# Mutating a minibinder against proline iminopeptidase

The surface our binder covers on proline iminopeptidase is a largely hydrophobic stretch of beta strands, bordered by helices and loops. One target strand offers its backbone for pairing, and the 64-residue minibinder lays a strand of its own alongside it.

Here is the target: MYEIKQPFHSGYLQVSEIHQIYWEESGNPDGVPVIFLHGGPGAGASPECRGFFNPDVFRIVIIDQRGCGRSHPYACAEDNTTWDLVADIEKVREMLGIGKWLVFGGSWGSTLSLAYAQTHPERVKGLVLRGIFCAGRLKRRG

And here is our starting binder: MTPKEYLKLFPGIDEAYFIFKDENGKWHIFAVSKDGSDLKEEPLLSTKDIEAVKEFLRDRGVLV

The two are predicted to dock like this:
Amino acid sequence: MYEIKQPFHSGYLQVSEIHQIYWEESGNPDGVPVIFLHGGPGAGASPECRGFFNPDVFRIVIIDQRGCGRSHPYACAEDNTTWDLVADIEKVREMLGIGKWLVFGGSWGSTLSLAYAQTHPERVKGLVLRGIFCAGRLKRRG
Amino acid sequence: MTPKEYLKLFPGIDEAYFIFKDENGKWHIFAVSKDGSDLKEEPLLSTKDIEAVKEFLRDRGVLV
């Protein structure tokens, strides 16, 4: 895990009539752009998520998905489909001036990452997908 | 950047996979090396069938 640095840019993006999503950038502004797509529960992304990425190498983009974490309204299920989230990711990419990026996800974030890459393959350099988000690992029966 | 070059950027991520779709519409899946030192040049799976990709990842606990 890499050192957790503070974001150098952050804010809110109005993505629909009712939804604002929180976004942030950290690491190297001139680095390889990567977006982190958090899994469940609805708490959004934690600061530890930045620790997957070498901050000297990556331009690290994190969002809280609709209804999650710092995004508003919290826990709102209205207009909150997978495809709404895919569209939100594109709005963030365009706002930040990113042409193509890596996509990092785990659990639900892996599902969303694949949906995004199927919809916008021209925007995805590659996906880095993992299963268990926390330090603990699901043990197979044995 | 090539898949091998991208894989070097993520050393030490346990149980992770690198996936990309090539210009011919094929999905390729590579294992991310835990120690970051060894990258296999051959993918674990190459297919145009996204459902096969999803099944591969579900079998390994990557998709829910």

Every structure and binding outcome we discuss is a computed prediction, with no experimental measurement behind it.

Initially, binder Y17 and I19 form backbone hydrogen bonds with target L129 and L127, while binder F10 sits among target F53, F58, L102, F104 and V128. Each variant mutates the parent sequence, meaning the best binder so far.

## P11->K + I19->V

This pair is predicted to boost binding. In a binder loop, P11 only grazes target Y2, whereas K11 rests against target M1 and Y2 and forms a backbone hydrogen bond with target F52. Replacing proline frees a backbone NH, which may help. On the binder strand, V19 keeps its pairing with target L127 but loses target L129. We carry both mutations forward.

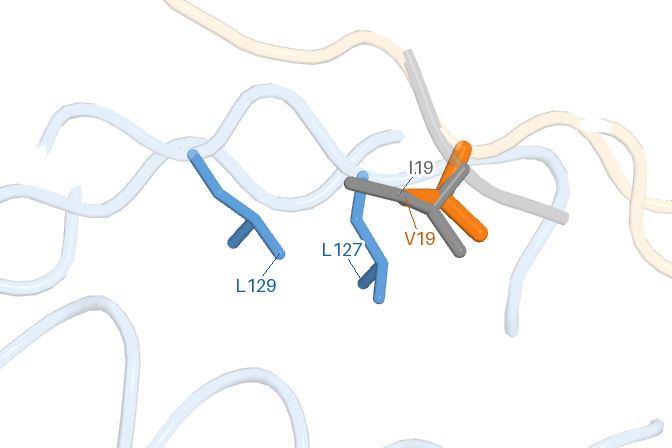
I19->V beside target L127 and L129, with the old side chain gray, the new one orange and target residues blue. Each close-up shows one of several predicted models, with close polar atoms joined by dashes; the description keeps to bonds found in a majority of the models.

## L9->Q + F10->M

Predicted binding gets a boost here. In the binder's first helix, Q9 retains leucine's contacts with target V57 and F58, and its amide adds a hydrogen bond to target N54. Next door, flexible M10 touches the same hydrophobic residues as phenylalanine. Either change could be responsible, and both join the parent sequence.

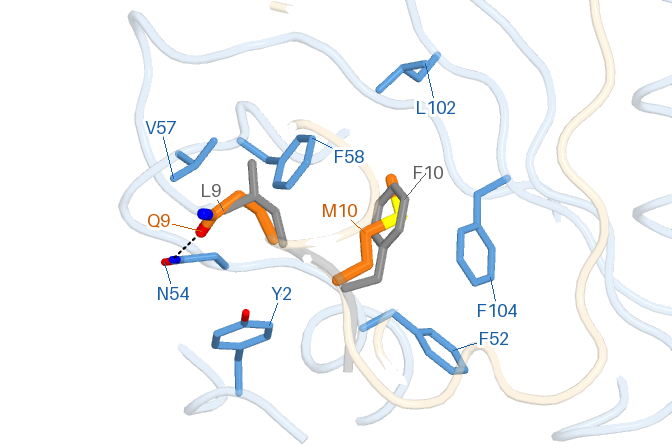
L9->Q + F10->M near target N54, V57, F58 and F104.

## G12->N + V64->Q

These loop mutations leave predicted binding about the same. Binder N12 adds contacts with target M1 and F52, and terminal Q64 hydrogen-bonds to target S107 and T111, while binder A16 loses target R130. Extra contacts need not bring a gain, so we keep the parent sequence.

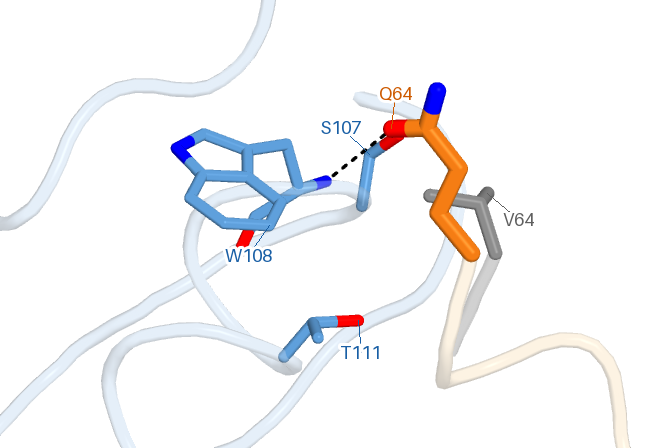
V64->Q beside target S107, W108 and T111.

## I13->L + F20->I

The prediction hardly moves. In its loop, binder L13 meets target F104 as isoleucine does, consistent with their similar size and chemistry. Binder strand position 20 only skims target K125 with either side chain.

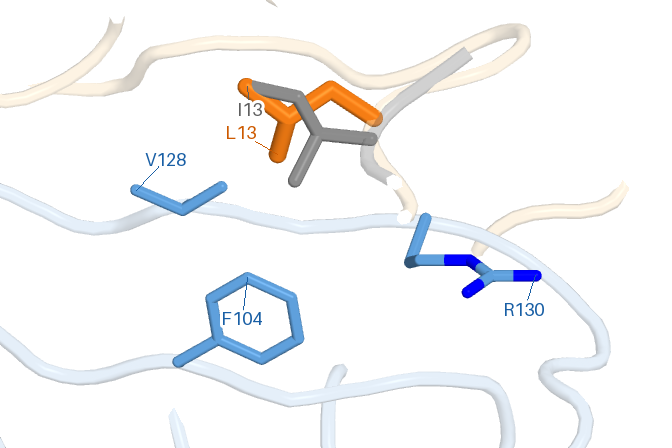
I13->L with target F104, V128 and R130.

## V62->I + V64->Q

Expected binding holds steady. In the binder's tail, the larger I62 still lies against target L129 and R130. Q64 makes only glancing contact where valine leans on target S107 and W108, suggesting that little depends on this terminal side chain.

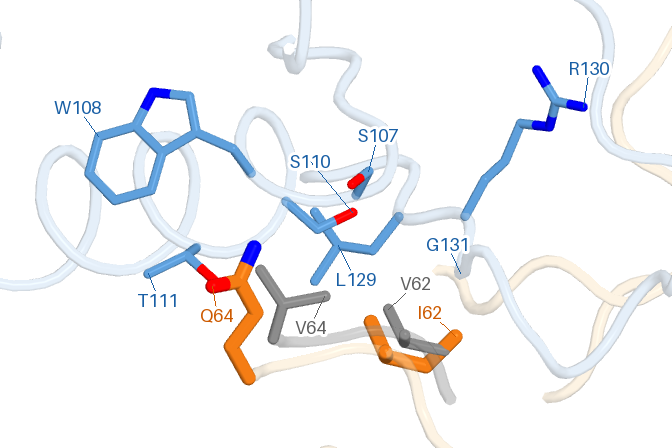
V62->I + V64->Q near target S107, W108, L129 and R130.

## M1->F + M10->F

This variant is predicted to diminish binding. At the binder's loosely engaged N terminus, F1 settles against target V57, while F10 meets the same residues as methionine. The contacts offer no clear explanation, and with two mutations we cannot blame the return to F10 alone.

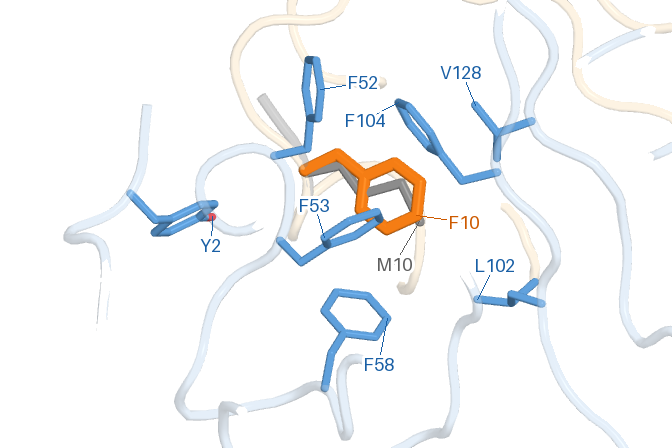
M10->F among target F53, F58, F104 and V128.

## F18->A + W27->E

Together, these sharply diminish predicted binding. Binder F18 covers target G126, L127 and V128, a stretch alanine scarcely reaches. On the binder's second strand, W27 lies against target L114, A117 and Q118, whereas glutamate finds no lasting partner. Removing both aromatics probably leaves hydrophobic surface uncovered.

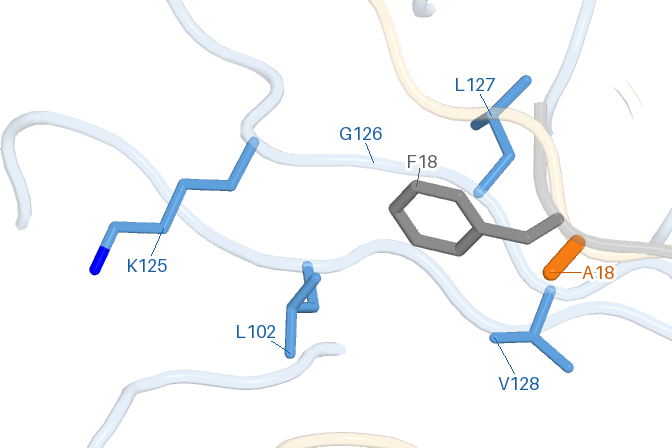
F18->A opposite target G126, L127 and V128.

## M1->E + K21->I

We see essentially no change in predicted binding. Binder E1 loses methionine's faint contacts. On the binder strand, I21 keeps target P121 and adds target A117, but binder K54 loses its hydrogen bond to target Q118. Gains and losses may cancel.

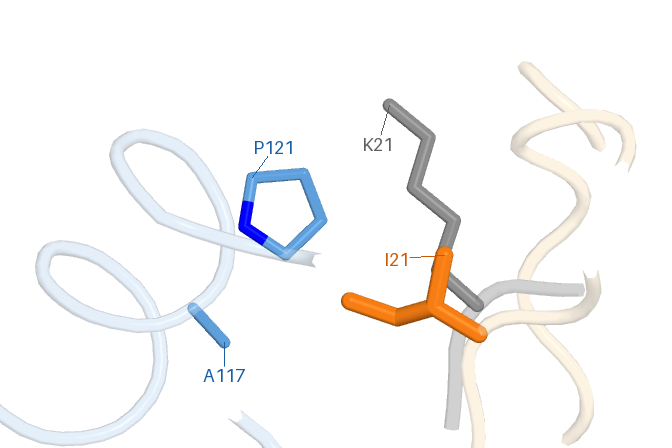
K21->I beside target A117 and P121.

## K11->I + F20->N

Modelled binding stays level. Binder I11 preserves the contacts with target M1 and Y2 and the backbone bond to target F52, whose surface it now also touches. Binder N20 remains peripheral. This suggests that lysine's charge is dispensable at position 11.

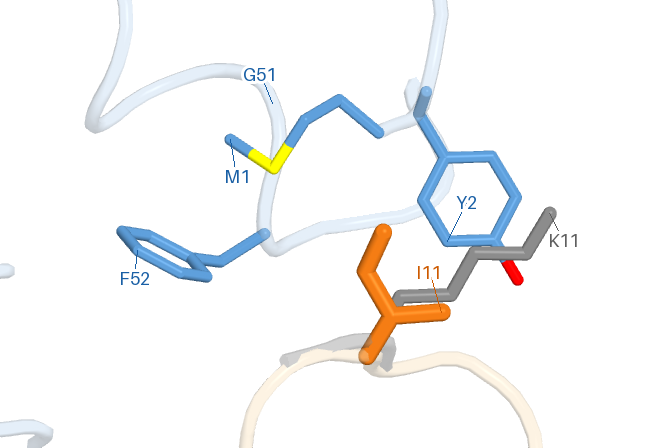
K11->I with target M1, Y2 and F52.

## Q9->E + G61->F

Here the prediction is diminished binding. Binder E9 still bonds to target N54 but loses the backbone bond to target Y2, and it puts a charge beside hydrophobic target V57 and F58. In the tail, F61 presses against target G131 and C134, where glycine makes little contact. Binder F18 and W27 also lose contacts, so the cost may be spread out.

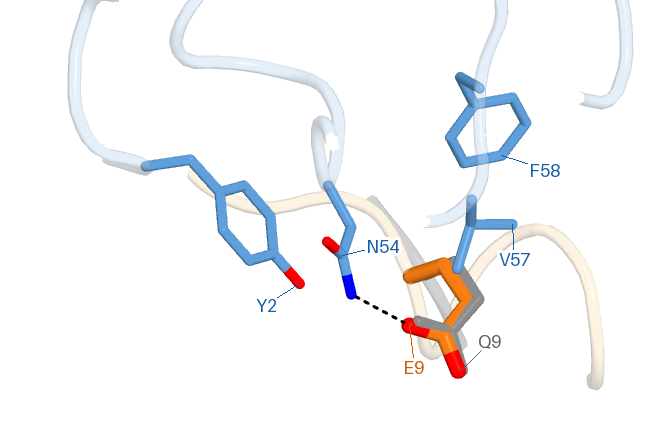
Q9->E near target Y2, N54, V57 and F58.

## A16->I + F18->L

This combination is predicted to diminish binding greatly. Binder loop residue I16 keeps target R130 and adds target V128, but L18 merely brushes target L127. Leucine is hydrophobic, yet apparently cannot cover the strand as a flat ring does.

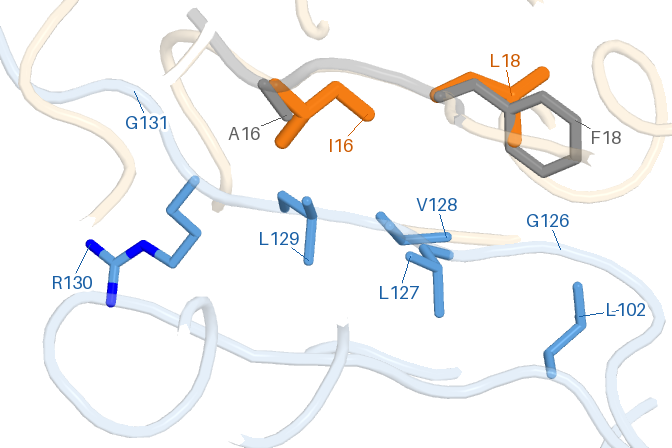
A16->I + F18->L along target L127, V128 and R130.

## I13->L + F18->L

Computed binding diminishes with this pair. Binder L13 maintains contact with target F104, while L18 largely withdraws from the target strand. Since I13->L appears harmless in an earlier pairing, the missing ring is the likelier cause.

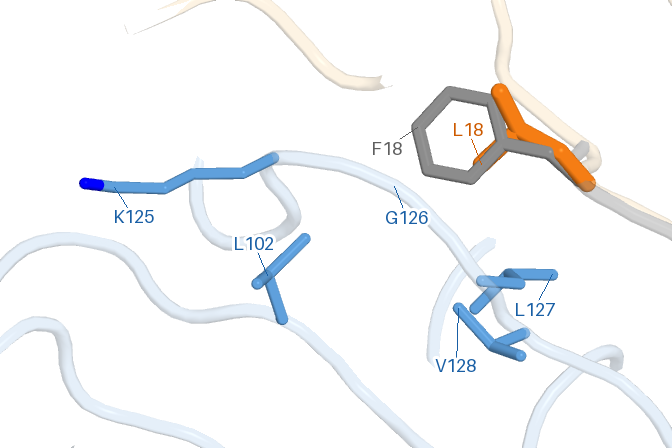
F18->L facing target G126, L127 and V128.

## I50->T + V64->S

These polar replacements make little difference to predicted binding. In the binder's second helix, T50 keeps target Q118 but releases target L114. Binder S64 gives up valine's hold on target S107 and W108. Neither original side chain seems essential.

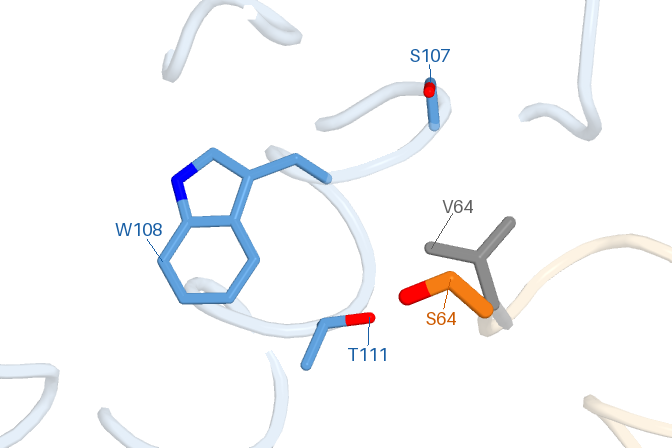
V64->S near target S107, W108 and T111.

## Y17->I + F18->A

Predicted binding diminishes steeply. Binder I17 retains the backbone bond to target L129, which needs no tyrosine ring, while A18 loses nearly all of phenylalanine's contact with the target strand. That points again to position 18, though I17 may contribute.

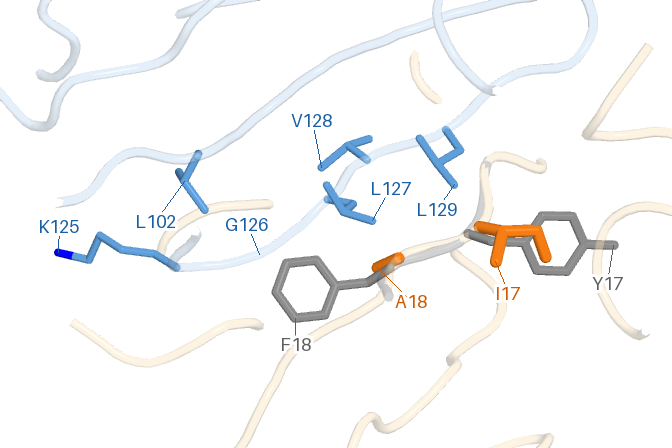
Y17->I + F18->A along target G126, L127, V128 and L129.

## L7->N + F18->Y

These mutations are expected to diminish binding. Binder Y18 keeps the ring's contacts and adds a hydrogen bond to the backbone of target K125. Binder position 7 only grazes target V128, before and after. The contacts do not explain the loss, although burying a hydroxyl or placing asparagine in the first helix could be costly.

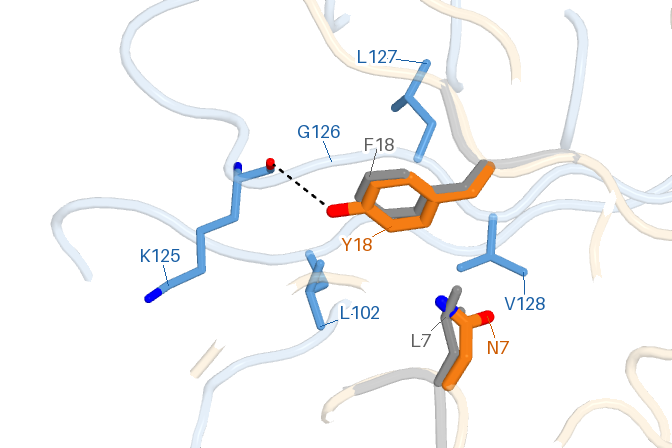
L7->N + F18->Y near target K125, G126, L127 and V128.

## M10->L + V53->W

The result is greatly diminished predicted binding. Binder L10 stays with target F53, F58 and V128 but loses target F104. In the binder's second helix, W53 touches target L114 as valine does. Branched leucine may fit poorly, or bulky tryptophan may crowd its surroundings.

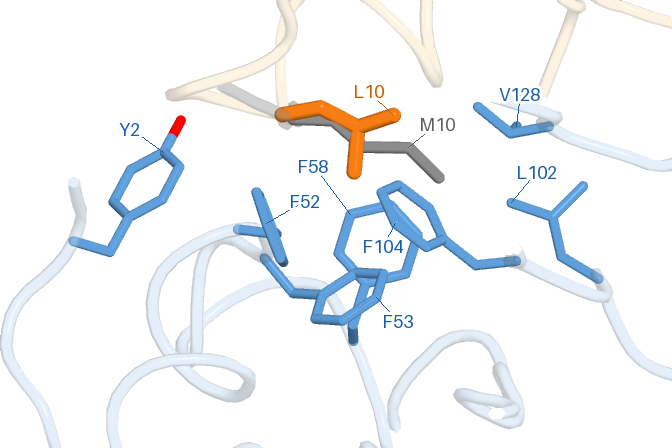
M10->L among target F53, F58, F104 and V128.

## I13->L + I50->V

This variant roughly matches the parent sequence in predicted binding. Binder L13 again meets target F104, and the smaller V50 keeps target Q118 while losing target L114. Both positions seem to tolerate modest changes.

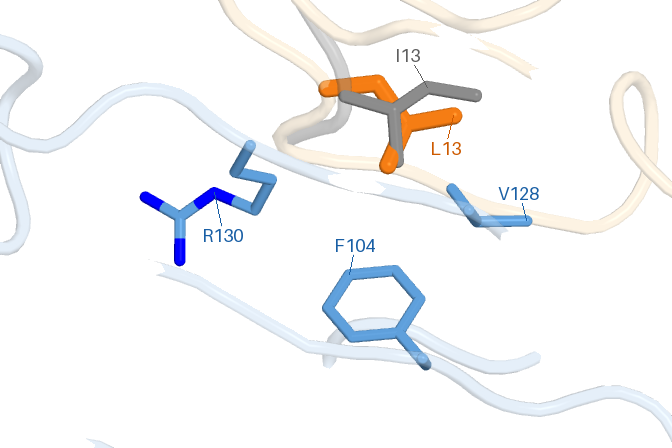
I13->L beside target F104, V128 and R130.

## What this target wants from a binder

Our best design carries L9->Q + F10->M + P11->K + I19->V, which together are predicted to boost binding greatly over the start.

Here is its sequence: MTPKEYLKQMKGIDEAYFVFKDENGKWHIFAVSKDGSDLKEEPLLSTKDIEAVKEFLRDRGVLV

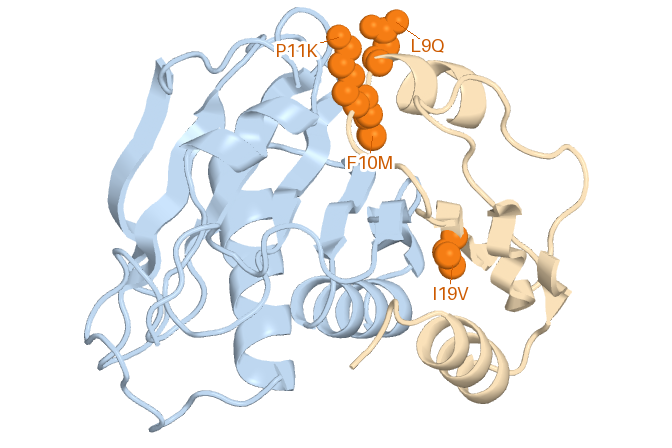
The whole final complex, with the target pale blue, the binder pale orange and side chains that differ from the start as orange spheres.

The predictions favor a binder strand that pairs through positions 17 and 19 with target L129 and L127, with phenylalanine between them. Every variant replacing binder F18 fares worse, although each also carries a second mutation.

On one side, they favor neutral, hydrogen-bonding glutamine at binder position 9, facing target N54, and methionine at 10, in the target's aromatic cluster. Binder position 11 accepts lysine or isoleucine, both bonding through the backbone to target F52. On the other side, they favor keeping binder W27 and compact V53 against the target helix around L114.

Binder positions 13, 20, 50 and 64 tolerate the substitutions tried. As far as paired mutations can tell us, the changes to avoid in the binder are replacing F18 or M10, putting a negative charge at 9 or 27, and adding large aromatics at 53 or 61.